Engineer: What is the target?

Analyst: The flagellar protein FliT from Alcaligenaceae, possibly just one domain of it. The site is mostly helical, with a short loop, and mixes leucines with polar and charged residues.

Engineer: The target sequence is: MLDTPPIVHRYQLIAELSGQMLKLAQANDWDSVISLSRQYCDAVEMLKPLTHLDSGDRAARKTLLTQILDDDARIRNLAAPEMARLGAMLGAMKRHQSVLEAYCNTQPASR

The starting antibody Fv is: VH: EVQLVQSGPELKKPGASVKVSCKASGYTFTKYSMNWVRQAPGQGLEWMGWIVARTGEATYADDFKGRFVFSLDTSVSTAYLQISSLKAEDTAVYYCERGKRPSNWGQGTLVTVSS VL: DIQVTQSPSSLSASVGDRVTITCITSTDVHSIVNWYQQKPGKVPKLLISGTNRLQPGVPSRFSGSGSGTDFTLTISSLQPEDVATYYCLQIKAFDDTFGQGTKVEIK

Co-folded model of the target and the binder:
Amino acid sequence: MLDTPPIVHRYQLIAELSGQMLKLAQANDWDSVISLSRQYCDAVEMLKPLTHLDSGDRAARKTLLTQILDDDARIRNLAAPEMARLGAMLGAMKRHQSVLEAYCNTQPASR
Amino acid sequence: EVQLVQSGPELKKPGASVKVSCKASGYTFTKYSMNWVRQAPGQGLEWMGWIVARTGEATYADDFKGRFVFSLDTSVSTAYLQISSLKAEDTAVYYCERGKRPSNWGQGTLVTVSS
Amino acid sequence: DIQVTQSPSSLSASVGDRVTITCITSTDVHSIVNWYQQKPGKVPKLLISGTNRLQPGVPSRFSGSGSGTDFTLTISSLQPEDVATYYCLQIKAFDDTFGQGTKVEIK
Repeated sequence: MLDTPPIVHRYQLIAELSGQMLKLAQANDWDSVISLSRQYCDAVEMLKPLTHLDSGDRAARKTLLTQILDDDARIRNLAAPEMARLGAMLGAMKRHQSVLEAYCNTQPASR
Repeated sequence: EVQLVQSGPELKKPGASVKVSCKASGYTFTKYSMNWVRQAPGQGLEWMGWIVARTGEATYADDFKGRFVFSLDTSVSTAYLQISSLKAEDTAVYYCERGKRPSNWGQGTLVTVSS
Repeated sequence: DIQVTQSPSSLSASVGDRVTITCITSTDVHSIVNWYQQKPGKVPKLLISGTNRLQPGVPSRFSGSGSGTDFTLTISSLQPEDVATYYCLQIKAFDDTFGQGTKVEIK
């Protein structure tokens, strides 16, 4: 059993998914990106009930969130020419971007 | 029709360098990544890494960090693999492969390193 | 350390047999798997992308399934032209990893 806090493990999962999606978007494999986007959105939804972090966890979260948000922006930029096929995925990612950006604000773990 | 045409076989001595080319046609070169895959004689496939054609950003698998360099020239739609300080264990067929979907493979380039 | 394990390493079967090749990824992070066929002396060919999407021109006797860490390639009725080595590729954020391959032969 890893001694990783559950919320940091969730960010690690989201970062892995966003990295896979970016690599596949760069390879123009949009069907795979769409397939993974469901898991990505599910993983982001699992963050909503998790609100507690200590100061060490904040640094790990910030690193992972920066990577996730950069991946997201790059995926969305690559997706623009494919809008008709990708519309549902992009809408879901935009909704979850607000959730992730809220965690990038450096609020105390007691929030 | 998408084609990836690689340069011809190379015979090199240990310590030399080699540059394999992979010329792409039939698609928008900057829209896809180019992957490199190695297959030593009688062995399985090894994923080496990829280069993003739009940006030139390369990513290498751990075993291929150092002596292996990916590059490209978008003006002629060509990707390159350069291997420096060649060793006998570098003897293999090297493939370029366009993305994961659709997947197109070069014909492979045999690099032989022997004294 | 992340390794992708295929089983079996080789198999021999009769024409018409159902063949199943298993790919086990070494992490519980959700993955997708591509499947490749390499006939002797030929370049590899993508059969299945995204775990279960059959590529154009690939016979429908090939199918892929799986989730989490367990993935399978199935040939529902083995044909003589299916003699090849089959590779799974685990898609990951920073590197992809091939399985060691499964050699399929006809008895």

How should I read the results?

Analyst: Every structure and binding change here is a computational prediction, not an observation. H: and L: mark the antibody's heavy and light chains, each numbered sequentially; target residues have no prefix.

Engineer: What happens with alanine in place of L:Arg53, valine in place of L:Ile91 and asparagine in place of L:Ala93?

Analyst: Predicted affinity holds about level, so the starting design stays. Position L:53 loses its Asp29 salt bridge and Ser32 hydrogen bond, and L:93 its backbone bond to Glu16. The antibody shifts, and new heavy-chain packing on Ala27 may compensate.

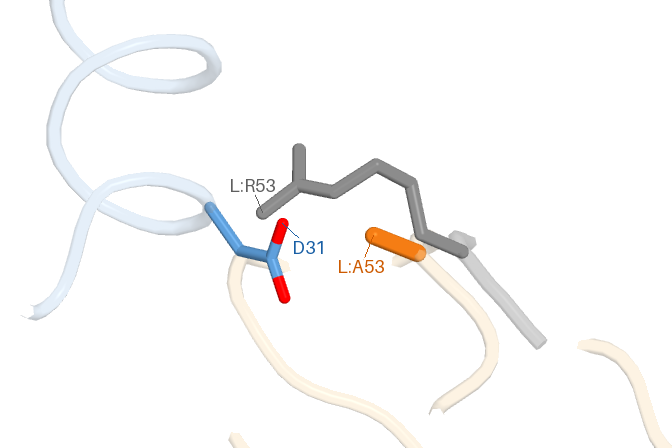
Alanine in place of L:Arg53 near Asp31, with the earlier binder overlaid on the new pose (old side chain gray, new orange, target blue). Only one of the repeated predictions is pictured each time, with dashes for its possible hydrogen bonds; the discussion ignores those that don't recur across predictions.

Engineer: And tyrosine in place of H:Ser33, isoleucine in place of L:Ser31 and glutamine in place of L:Phe94?

Analyst: Predicted affinity falls, and no reliable binding arrangement emerges. Of the original residues, only H:Ser33 is firmly engaged, hydrogen-bonding to the Gln26 backbone. Tyrosine might disturb that, but no mutation is isolated.

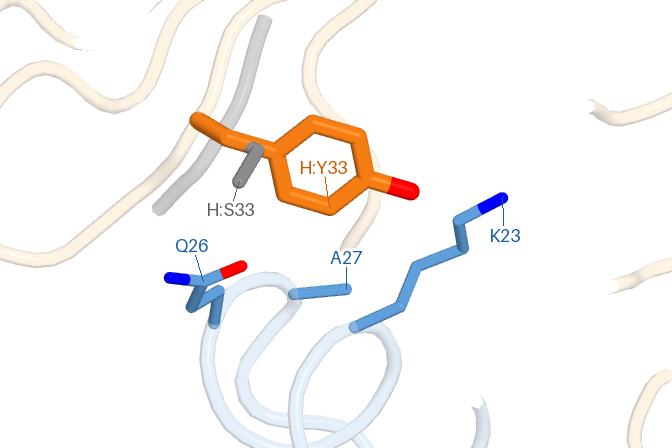
Tyrosine in place of H:Ser33, with Lys23, Gln26 and Ala27.

Engineer: What about threonine in place of H:Ser33, arginine in place of L:His30 and valine in place of L:Lys92?

Analyst: Predicted affinity falls sharply, leaving the placement uncertain. H:Ser33 and L:Lys92 originally make backbone bonds to Gln26 and Lys23, which branched side chains could distort. L:His30, lying loosely near Gln20, might matter too.

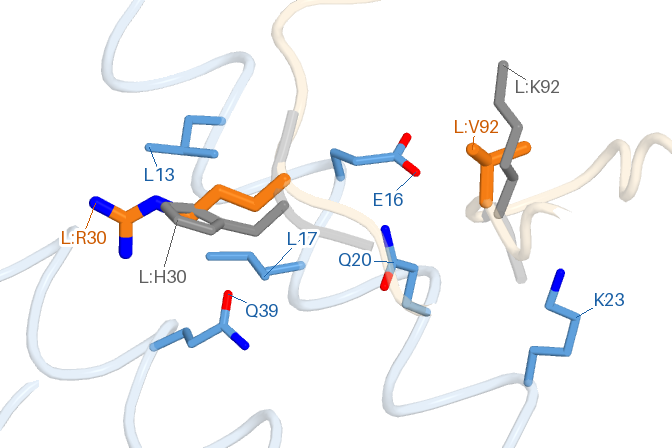
Arginine in place of L:His30 and valine in place of L:Lys92, near Glu16, Gln20 and Lys23.

Engineer: Glutamate in place of L:Asp95?

Analyst: Predicted affinity rises, making this the best design so far. Either acid only grazes Lys23, but L:Lys92 gains a salt bridge with Glu16. The benefit may be indirect, through a small adjustment of their shared loop.

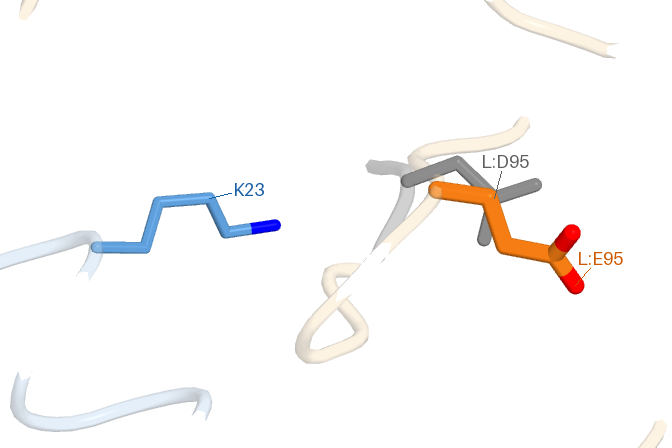
Glutamate in place of L:Asp95, beside Lys23.

Engineer: Keeping that, what does glycine in place of L:Asp96 do?

Analyst: It brings a steep fall in predicted affinity, with no dependable pose. The aspartate forms a salt bridge with Lys23. Glycine removes the charge and may loosen the loop, and this single mutation suggests the acid is an anchor.

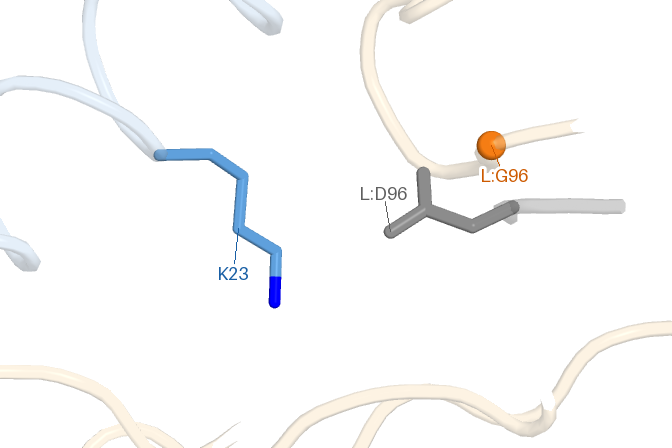
Glycine in place of L:Asp96, beside Lys23.

Engineer: How about glutamine in place of H:Ser33, aspartate in place of H:Arg101 and histidine in place of L:Lys92?

Analyst: Predicted affinity falls. H:Gln33 keeps the backbone bond to Gln26 and adds packing, but the salt bridges from H:Arg101 to Asp31 and L:Lys92 to Glu16 disappear. H:Asp101 also sits near Asp29, where like charges probably repel.

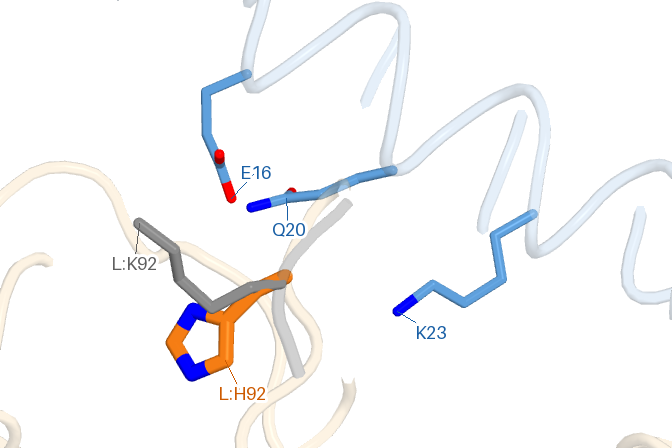
Histidine in place of L:Lys92, with Glu16, Gln20 and Lys23.

Engineer: Tyrosine in place of L:Lys92, with arginine in place of L:Ala93?

Analyst: The fall in predicted affinity is large, and the complex cannot be modelled confidently. Tyrosine cannot reproduce the lysine's salt bridge with Glu16, while arginine adds bulk where alanine rests on Gly19. This design alone cannot separate those effects.

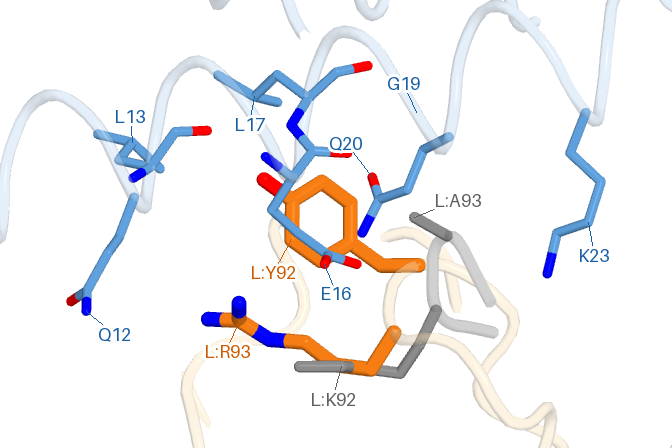
Tyrosine in place of L:Lys92 and arginine in place of L:Ala93, overlaid on the earlier pose near Glu16, Gly19 and Lys23.

Engineer: What of phenylalanine in place of H:Tyr32, asparagine in place of H:Arg54 and glycine in place of L:Arg53?

Analyst: Predicted affinity falls. Phenylalanine still lies against Asn28 but lacks the hydroxyl to hydrogen-bond with it. H:Asn54 no longer reaches Leu78, and L:Gly53 gives up Asp31 and Ser32. Any of these losses could contribute.

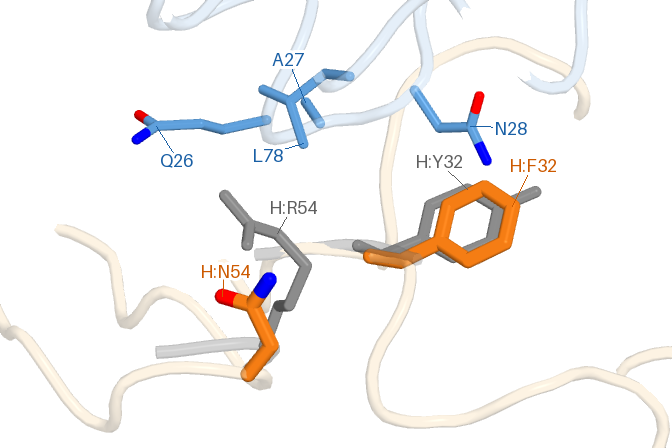
Phenylalanine in place of H:Tyr32 and asparagine in place of H:Arg54, with Asn28 and Leu78.

Engineer: And tyrosine in place of H:Lys100, with arginine in place of L:Ala93?

Analyst: Predicted affinity rises, and both mutations join L:Glu95 in the best design so far. Tyrosine trades an Asp29 salt bridge for packing against Lys23, Leu24 and Ala27, a surface suited to a ring. Arginine retains the Glu16 and Gly19 contacts, adding a hydrogen bond to the Ala15 backbone and a salt bridge with Asp71. Since it fits here, tyrosine at L:92 looks the likelier earlier problem.

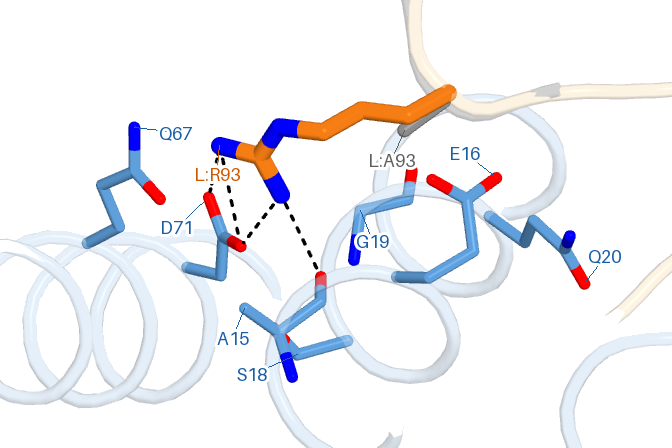
Arginine in place of L:Ala93, with Ala15, Glu16, Gly19 and Asp71.

Engineer: From there, histidine in place of H:Lys31, threonine in place of L:Ile91 and tyrosine in place of L:Asp96?

Analyst: Predicted affinity falls a long way, without a trustworthy pose. The mutations remove the charges that pair H:Lys31 with Glu82 and L:Asp96 with Lys23. Given the glycine result at L:96, losing that acid may be enough.

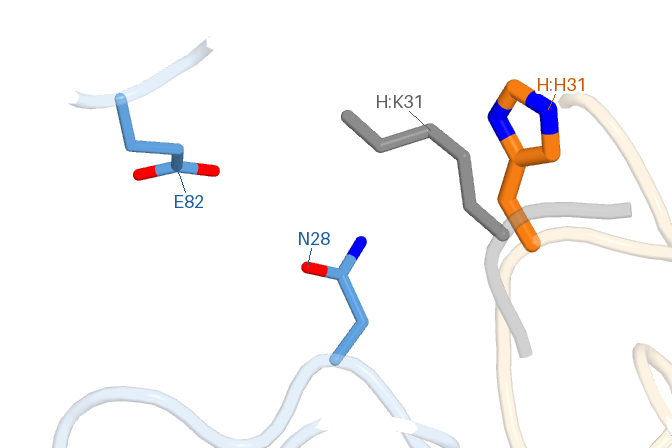
Histidine in place of H:Lys31, with Asn28 and Glu82.

Engineer: Serine in place of H:Tyr32, plus threonine in place of L:Ile91?

Analyst: Predicted affinity falls. Serine exchanges the Asn28 contacts for a hydrogen bond to the Ala27 backbone, and threonine bonds to Gln20 and Lys23. However, H:Tyr100 leaves Leu24 and Ala27, and H:Lys31 approaches the similarly charged Arg85, perhaps outweighing the new bonds.

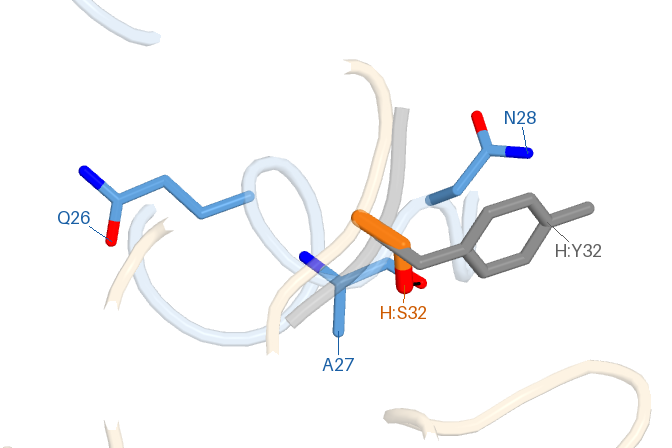
Serine in place of H:Tyr32, with Gln26, Ala27 and Asn28.

Engineer: What about phenylalanine in place of H:Tyr100 and lysine in place of L:Arg53?

Analyst: Predicted affinity falls heavily. The ring moves from Lys23, Leu24 and Ala27 to Asp29, a poor partner for a nonpolar group. Lysine only brushes Asp31 and loses the Ser32 bond. Alanine there is tolerated in another combination, so I suspect the ring, though neither mutation is isolated.

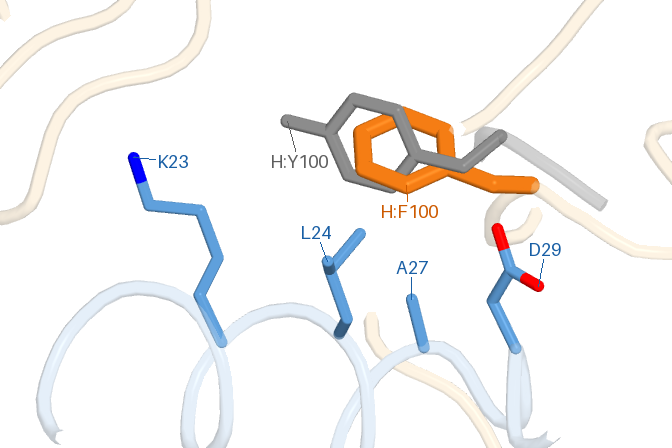
Phenylalanine in place of H:Tyr100, with Lys23, Leu24, Ala27 and Asp29.

Engineer: Asparagine in place of both H:Tyr32 and H:Arg54, with aspartate in place of L:Ser31?

Analyst: Predicted affinity rises, so all three carry into the best design so far. H:Asn32 swaps the Asn28 contacts for a bond to the Ala27 backbone, H:Asn54 hardly reaches Leu78, and L:Asp31 makes no lasting contact. Serine makes that same Ala27 bond, so it cannot be the whole explanation. New packing may help: H:Trp50 on Ala27, L:His30 on Glu16 and L:Ile91 on Lys23.

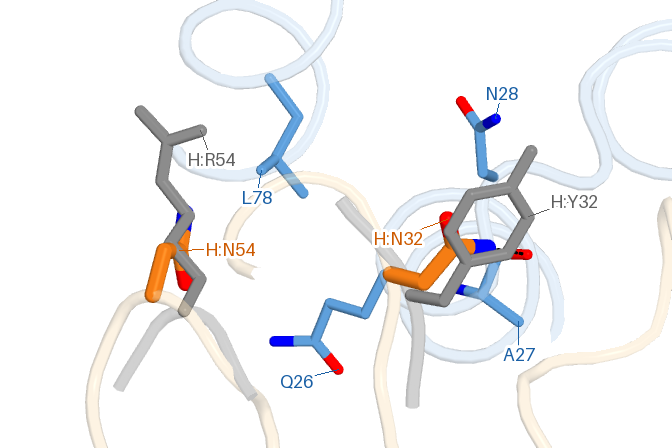
Asparagine in place of H:Tyr32 and H:Arg54, with Ala27, Asn28 and Leu78.

Engineer: On that design, threonine in place of H:Asn32 and phenylalanine in place of L:Ile91?

Analyst: There is a large fall in predicted affinity. Phenylalanine keeps isoleucine's contacts with Gln20, Lys23 and Leu24, but threonine loses the Ala27 bond. H:Trp50 and H:Tyr100 also leave Ala27, and H:Ser33 loses a bond to Gln26. Either mutation could be unseating the heavy chain.

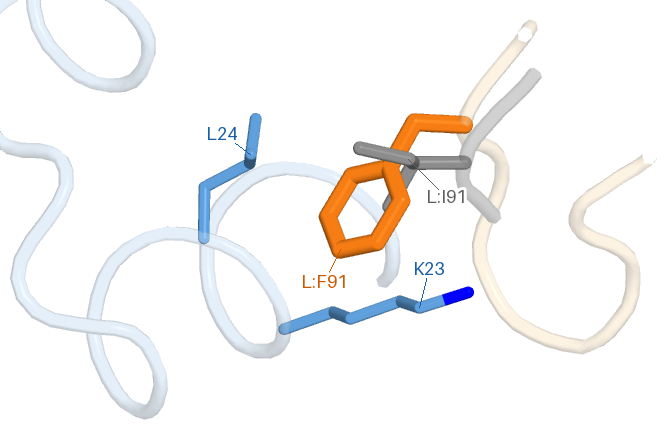
Phenylalanine in place of L:Ile91, with Lys23 and Leu24.

Engineer: And methionine in place of H:Glu57, phenylalanine in place of L:Val29 and arginine in place of L:His30?

Analyst: Predicted affinity falls steeply. Methionine cannot form the Arg74 salt bridge, and phenylalanine reaches Leu13 but loses the backbone bond to Gln20. Arginine merely skims Gln20, whereas histidine packs against Glu16, Leu17 and Gln20 and bonds to Gln20 and Gln39. The added packing apparently cannot offset these losses.

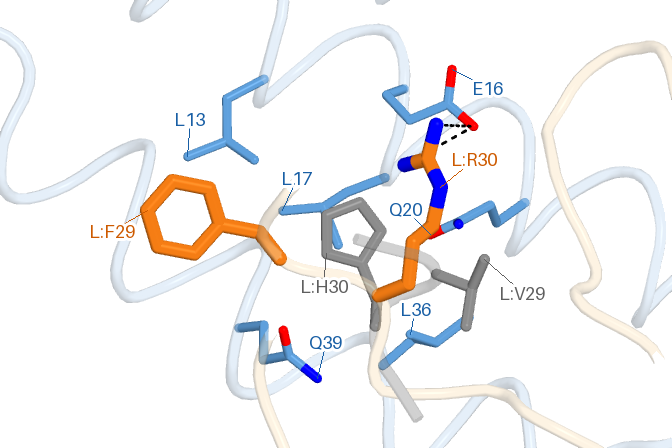
Arginine in place of L:His30 and phenylalanine in place of L:Val29, near Leu13, Leu17, Gln20 and Gln39.

Engineer: Which design is best overall?

Analyst: The one combining H:Asn32, H:Asn54, H:Tyr100, L:Asp31, L:Arg93 and L:Glu95. Its predicted affinity is far above the starting design's, and its interface is confidently modelled.

Its sequence is: VH: EVQLVQSGPELKKPGASVKVSCKASGYTFTKNSMNWVRQAPGQGLEWMGWIVANTGEATYADDFKGRFVFSLDTSVSTAYLQISSLKAEDTAVYYCERGYRPSNWGQGTLVTVSS VL: DIQVTQSPSSLSASVGDRVTITCITSTDVHDIVNWYQQKPGKVPKLLISGTNRLQPGVPSRFSGSGSGTDFTLTISSLQPEDVATYYCLQIKRFEDTFGQGTKVEIK

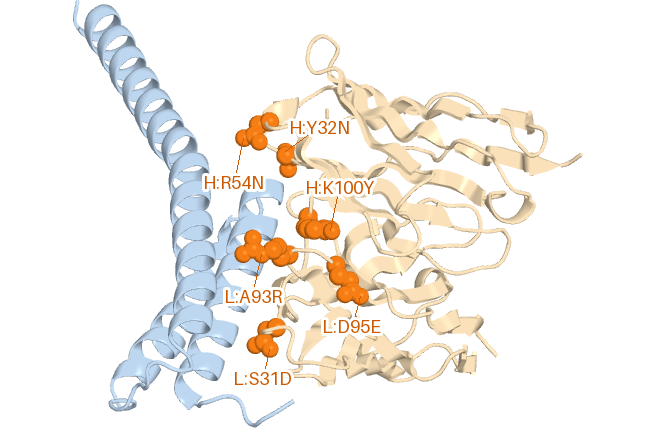
The final complex, with the target pale blue, the binder pale orange and changed side chains as orange spheres.

Engineer: So what does this target want from a binder?

Analyst: The predictions favor complementary charges around a snug center. The clearest case is L:Asp96 against Lys23. H:Glu57 meets Arg74, while basic residues at H:31, H:101, L:92 and L:93 meet Glu82, Asp31, Glu16 and Asp71, respectively. Glutamate is preferred over aspartate at L:95.

In the center, they favor H:Trp50, H:Tyr100 and L:Ile91 covering Lys23, Leu24 and Ala27, with polar H:Asn32 and H:Ser33 bonding to the target backbone and L:His30 beside Gln20.

They disfavor removing the acid at L:96, replacing L:Lys92, enlarging H:Ser33, putting arginine at L:30 or placing an acid near Asp29. Except for L:96, those warnings come from combined mutations and remain tentative.